User: Here is a 77-residue minibinder and its target, a NIPSNAP domain-containing protein.

Target: MTITVFIRYRIDPHQRDVFEAYAKRWLSIIPRCGGDLIGYFMPHEGTNDVAYGLISFDSLAAYERYRAILRGDAEGRANFALAEEHKLILGEERTFLRNVVAAQ

Starting binder: SNRALDGMSPEQRASILRIYLKVIAEDLREEGDDSPDARKVASLAVNAKSADEVAAGVREIKNPDLRAKVAALIASV

The predicted pose of the binder on its target:
Amino acid sequence: MTITVFIRYRIDPHQRDVFEAYAKRWLSIIPRCGGDLIGYFMPHEGTNDVAYGLISFDSLAAYERYRAILRGDAEGRANFALAEEHKLILGEERTFLRNVVAAQ
Amino acid sequence: SNRALDGMSPEQRASILRIYLKVIAEDLREEGDDSPDARKVASLAVNAKSADEVAAGVREIKNPDLRAKVAALIASV
């Protein structure tokens, strides 16, 4: 059963460019660790402090394996350290959603 | 968006690079690597003030796998 992890980030609006660099790193790291990255989405117009990341997995078990791989990945650890040291993320919400698929 | 510039300042870019280099240096230390190359990475993680300084330091790395890893990092920031 395919799931999508919908991540809503409240970010520091004074560091949007640094958050974008953070998000760009995920474009290669997440797929290497087994995540099906749908995308990262920066604020553009209106609200200036909310970004999104969407990642799909074949199951919650696949998500758990991905998290373990990611915690061991050197580039992943560096990207987490960047976000922490720069205080890029002021809040984070993760919603685990079941994908709707077309009937056969 | 604010294009003018965009983007990150040289100081912000250097700070990002030092964070990544620190993780690489820690991994090298945990692997027992105390070579001159490993010491160069650790020194850059503490001392680099610009992406240009990191790039100059990368050219001094002899191990081609480590040099490629650090060079890819610079290109990604």

How does the binder sit?

Model: Its first helix lies across a helical face of the target. Binder Ile16, Ile19 and Val23 cover a largely nonpolar strip, including target Ala74, Ala78, Ala81 and Leu82. Binder Tyr20 hydrogen-bonds to target Arg25 and Asn79, and binder Asp27 forms a salt bridge with target Arg77. All structures and binding effects here are computed, reflecting a prediction model's judgment of the interface rather than measurement.

User: What happens with Ile19Leu and Tyr20Asp in the binder?

Model: The design ranks lower, so the start remains the parent. Ile19 lies against target Ala81, Leu82 and Glu85, and Tyr20 against Arg25, Ala78 and Asn79. The variant cannot be placed reliably. Trading a broad ring for a short acid may be costly, but either swap could be responsible.

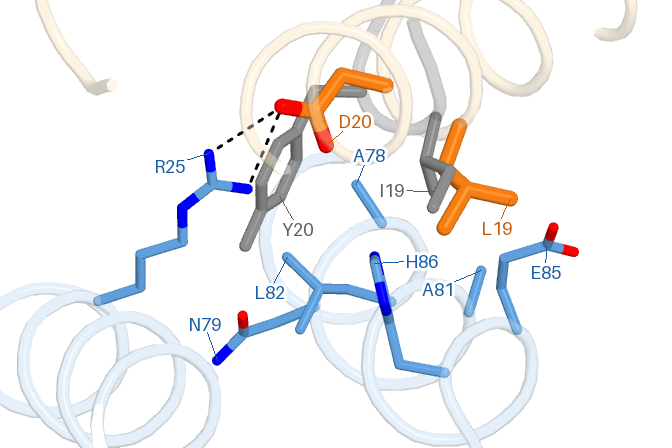
Ile19Leu and Tyr20Asp near target Arg25, Ala78 and Leu82, with old side chains gray, new ones orange and target residues blue. Only one of the repeated predictions is pictured each time, with dashes for its possible hydrogen bonds; only those that persist from model to model count as bonds in the text.

User: And Ile16Trp alone?

Model: It is predicted to impair binding and is dropped. Ile16 rests on target Leu82, whereas the tryptophan design finds no dependable position. The large indole probably does not fit.

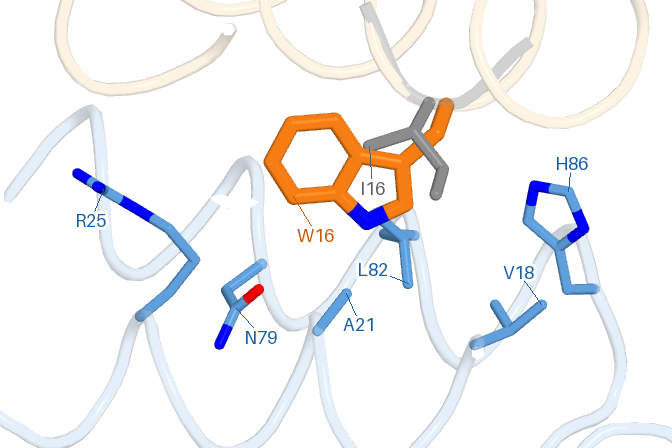
Ile16Trp near target Val18 and Leu82.

User: What about Met8Leu with Asp27Ile?

Model: The modelled interface improves, making this the parent. Loop residue Leu8 keeps methionine's contacts with target Asp17 and Val18 but loses Ala21. Ile27 gives up the salt bridge and lies against target Ala74 and Arg77, whose long side chain offers nonpolar surface.

Binder Glu30 now pairs with Arg77, and Lys22 with target Glu85, while Val23 trades Ala74 for Arg77. The Gly7–Asp17 and Tyr20–Asn79 hydrogen bonds to the target disappear. Better nonpolar coverage with the charge still paired may explain the gain, though neither swap is isolated.

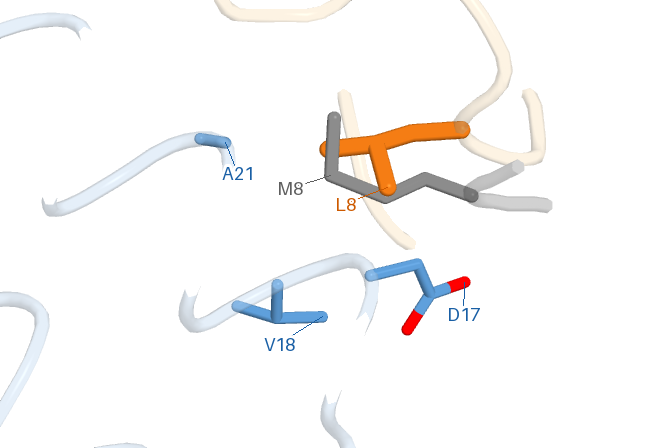
Met8Leu beside target Asp17, Val18 and Ala21.

User: How do Asn2Gln and Val23Phe fare?

Model: The design ranks far lower and is discarded. Asn2 only grazes target Lys24 and Arg25, while Val23 nestles against Arg77 and Ala78. No trustworthy complex emerges. Crowding by the phenyl ring is plausible, though unproven.

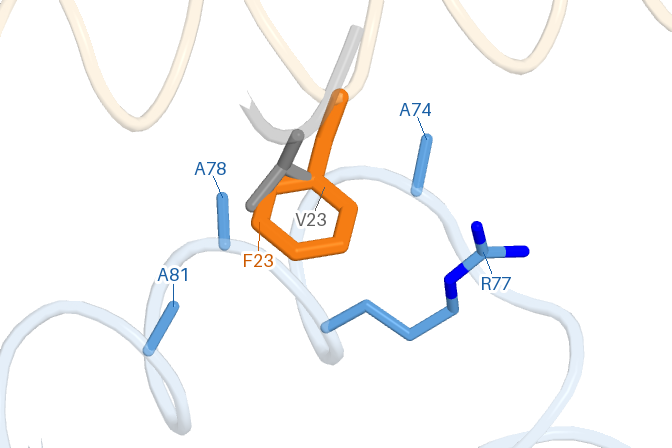
Val23Phe near target Arg77 and Ala78.

User: And Arg3Thr with Ala72Gly?

Model: This pair is computed to be favorable and is carried forward. Loop position 3 has no lasting target contact before or after, and Gly72, in helix 4, loses alanine's faint touch on target Glu75. Binder Ala4 newly meets target Arg25, but the contacts offer no clear explanation.

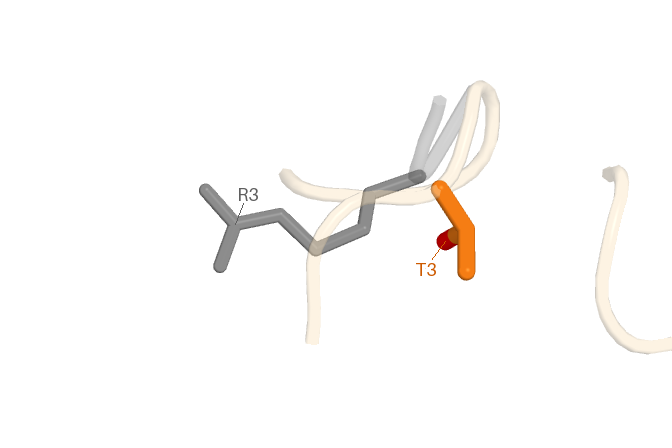
Arg3Thr, with no target residue close enough to draw.

User: What do Gln12Leu and Leu73Gln do?

Model: They make binding more likely, by the model, and both join the parent. In helix 1, Leu12 exchanges glutamine's current hydrogen bond to target Asp17 for nonpolar contact with Val18. In helix 4, Gln73 keeps leucine's contact with target Glu75 and adds a backbone hydrogen bond with Arg25. Binder Ser15 loses its hydrogen bond to target His86. Each new residue seems suited to its neighbors, but the credit cannot be divided.

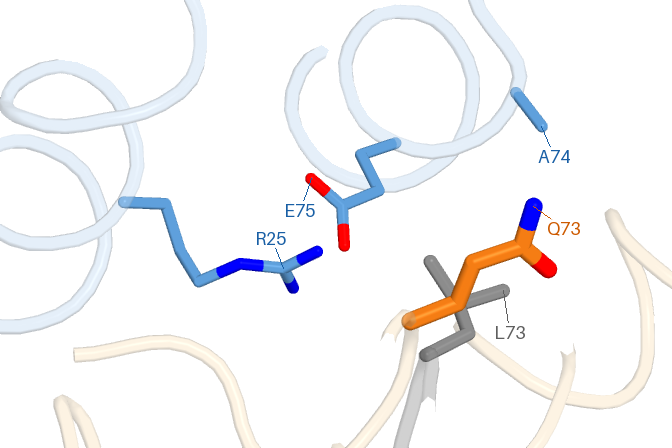
Leu73Gln beside target Arg25 and Glu75.

User: How about Ile27Trp and Gln73His?

Model: The modelled interface deteriorates sharply, so the parent stays. Ile27 covers target Ala74 and Arg77, and Gln73 links to Arg25 and Glu75. With rings at both positions, the binder's placement becomes uncertain. Either ring might fit poorly.

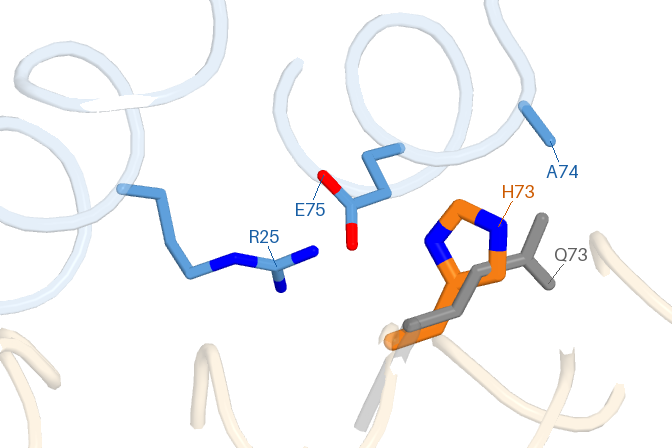
Gln73His laid onto the parent's pose, near target Arg25 and Glu75.

User: And Ala4Met with Gln73Tyr?

Model: These are computed to be strongly unfavorable and are not kept. Ala4 sits against target Lys24 and Arg25, but Met4 merely brushes Lys24. Tyr73 touches target Ala74 and Glu75 without the hydrogen bond to Arg25. Binder Ser15 regains its bond to target His86, which apparently cannot offset loosening around Arg25.

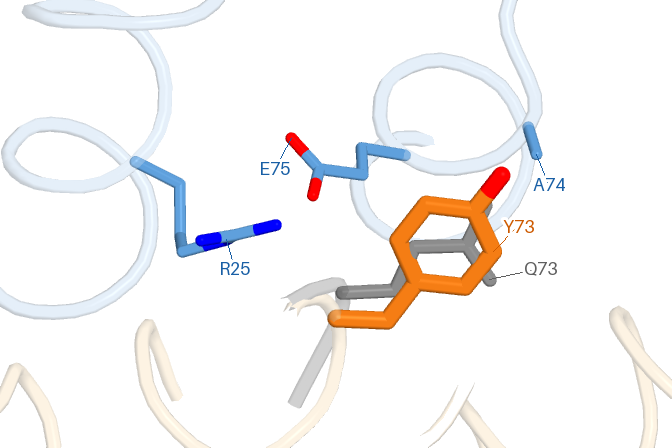
Gln73Tyr near target Arg25, Ala74 and Glu75.

User: What comes of Ser15Thr and Val23Leu?

Model: The design is much less likely to bind, by the model, and is set aside. Ser15 only skims target His86, while Val23 fits against Arg77 and Ala78. The new arrangement is unresolved. As with phenylalanine, position 23 may lack room, though both tests include another swap.

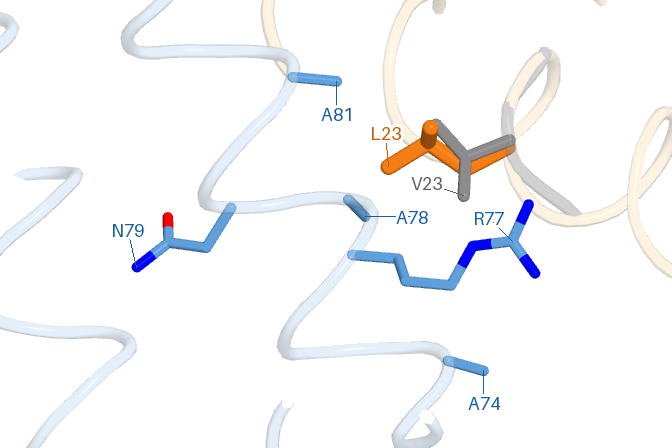
Val23Leu laid onto the parent's pose, near target Arg77 and Ala78.

User: What about Leu12Phe with Ile27Met?

Model: It ranks far below the parent, which stands. Leu12 contacts target Val18, and Ile27 contacts Ala74 and Arg77. The replacements are also hydrophobic, yet give no convincing complex, suggesting that shape matters at one or both sites.

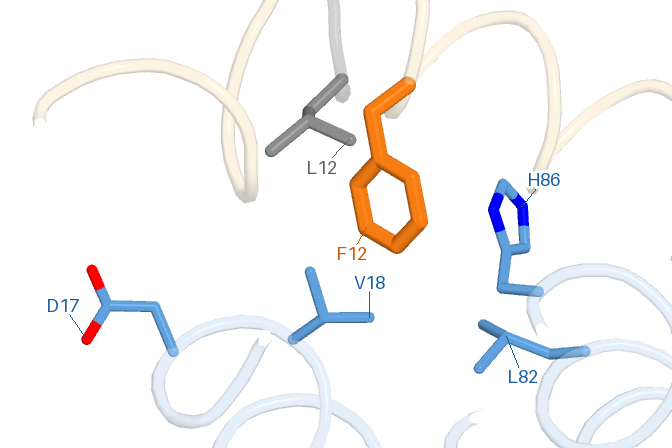
Leu12Phe near target Asp17 and Val18.

User: And Ile16Leu by itself?

Model: It is predicted to impair binding severely, so Ile16 stays. Isoleucine meets target Leu82, but with leucine the model cannot settle on a placement. Since these residues are isomers, the branching pattern probably matters as well as size.

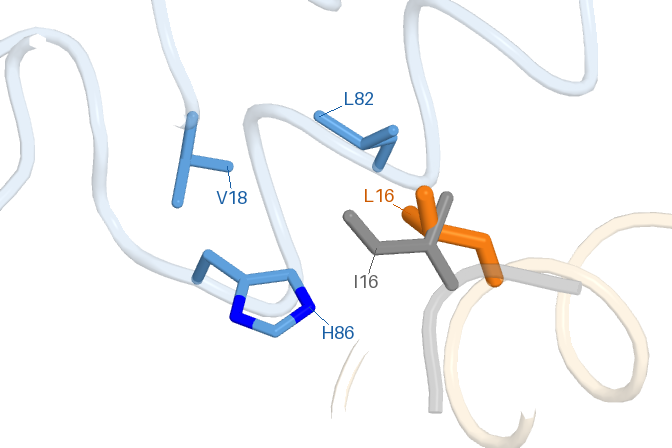
Ile16Leu near target Val18, Leu82 and His86.

User: How do Ile19Thr and Ser50Asp compare?

Model: The modelled interface deteriorates greatly, and neither is retained. Thr19 keeps target Ala81 and Leu82 but loses Glu85, while loop position 50 has no stable target contact either way. Binder Tyr20 loses target Arg25, and Ile27 loses Ala74. Binder Asp37 and Lys40 now reach Ala74, and Ser15 bonds to target His86. The smaller, more polar threonine may let the helix shift, although Asp50 could contribute.

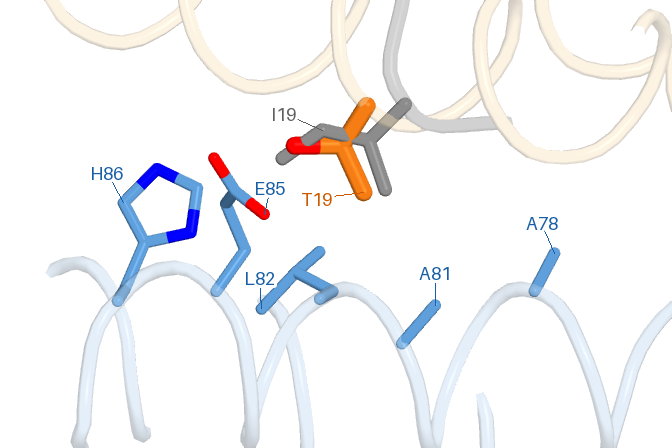
Ile19Thr beside target Ala81, Leu82 and Glu85.

User: What does Ala51Pro do?

Model: It ranks higher and becomes the parent. This helix 3 position makes no persistent target contact as alanine or proline, so contacts do not explain the result. Proline might stiffen the local backbone.

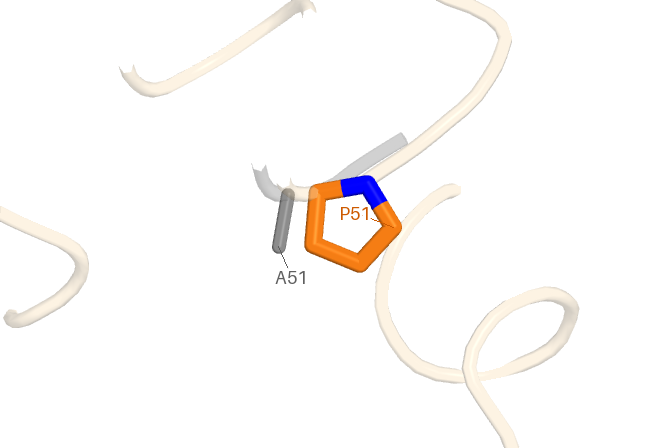
Ala51Pro, with no target residue near enough to show.

User: And Ile19Ser?

Model: Predicted binding is greatly impaired, so the parent keeps Ile19. Isoleucine spans target Ala81, Leu82 and Glu85, while the serine design has no reliable fit. A small hydroxyl side chain presumably leaves too much nonpolar surface uncovered.

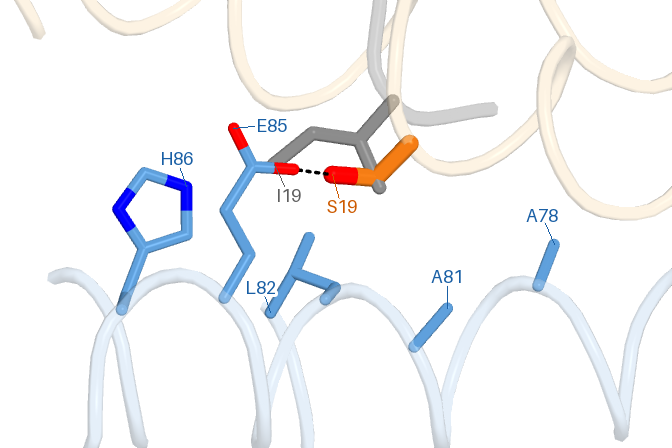
Ile19Ser near target Ala81, Leu82 and Glu85.

User: What about Ile16Met and Ile27Leu?

Model: Together they are computed to be highly unfavorable and are dropped. The isoleucines contact target Leu82 and the Ala74–Arg77 patch, respectively. Without them, the binding arrangement is unclear. Both swaps remove branching next to the backbone, which may matter, but their effects cannot be separated.

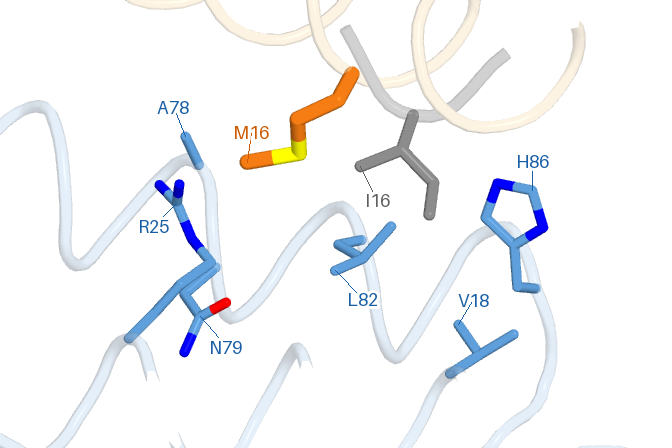
Ile16Met near target Val18 and Leu82.

User: And Ala4Arg with Ile19Phe?

Model: The design ranks much lower, leaving the parent unchanged. Ala4 touches target Arg25, and Ile19 sits on Ala81, Leu82 and Glu85. The variant yields no credible placement. Arg4 could repel Arg25, Phe19 could crowd the helices, or both.

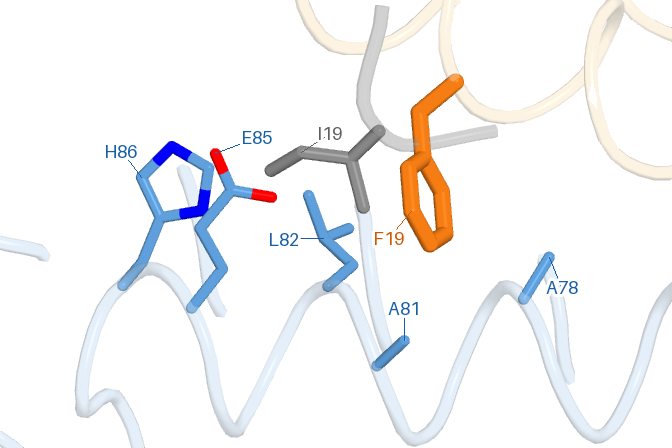
Ile19Phe near target Ala81, Leu82 and Glu85.

User: Which design comes out best overall?

Model: The one carrying Arg3Thr, Met8Leu, Gln12Leu, Asp27Ile, Ala51Pro, Ala72Gly and Leu73Gln. It ranks far above the start, with a confidently predicted interface.

Final binder: SNTALDGLSPELRASILRIYLKVIAEILREEGDDSPDARKVASLAVNAKSPDEVAAGVREIKNPDLRAKVAGQIASV

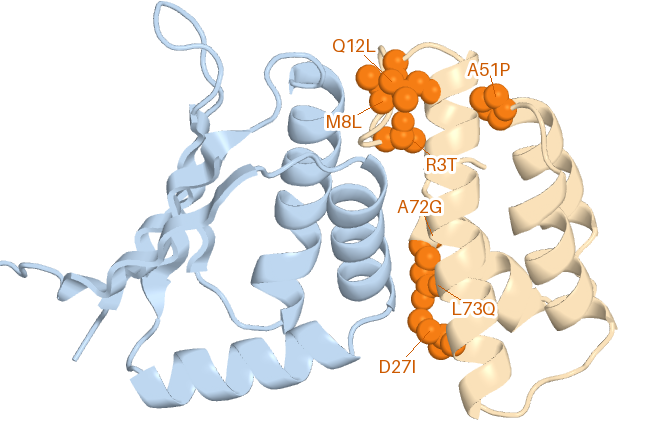
The whole final complex, with the target pale blue, the binder pale orange and side chains that differ from the start as orange spheres.

User: What does this target want from a binder?

Model: The predictions favor a helix bearing compact, branched hydrophobic side chains: Leu12 on target Val18, Ile16 on Leu82, Ile19 across Ala81, Leu82 and Glu85, Val23 on Arg77 and Ala78, and Ile27 on Ala74 and Arg77. Binder Tyr20 supplies a ring against target Ala78 and Leu82, plus a hydrogen bond to Arg25.

Around that core, the favored design pairs binder Lys22 with target Glu85 and Glu30 with Arg77. Small Ala4 and polar Gln73 both engage target Arg25, and Leu8 touches Asp17.

The predictions argue against tryptophan or even leucine at binder position 16, and against small polar residues at 19. Larger residues at 4 and 23, rings at 12 and 73, aspartate at 20 and replacements for Ile27 also look risky, though that evidence comes only from paired swaps.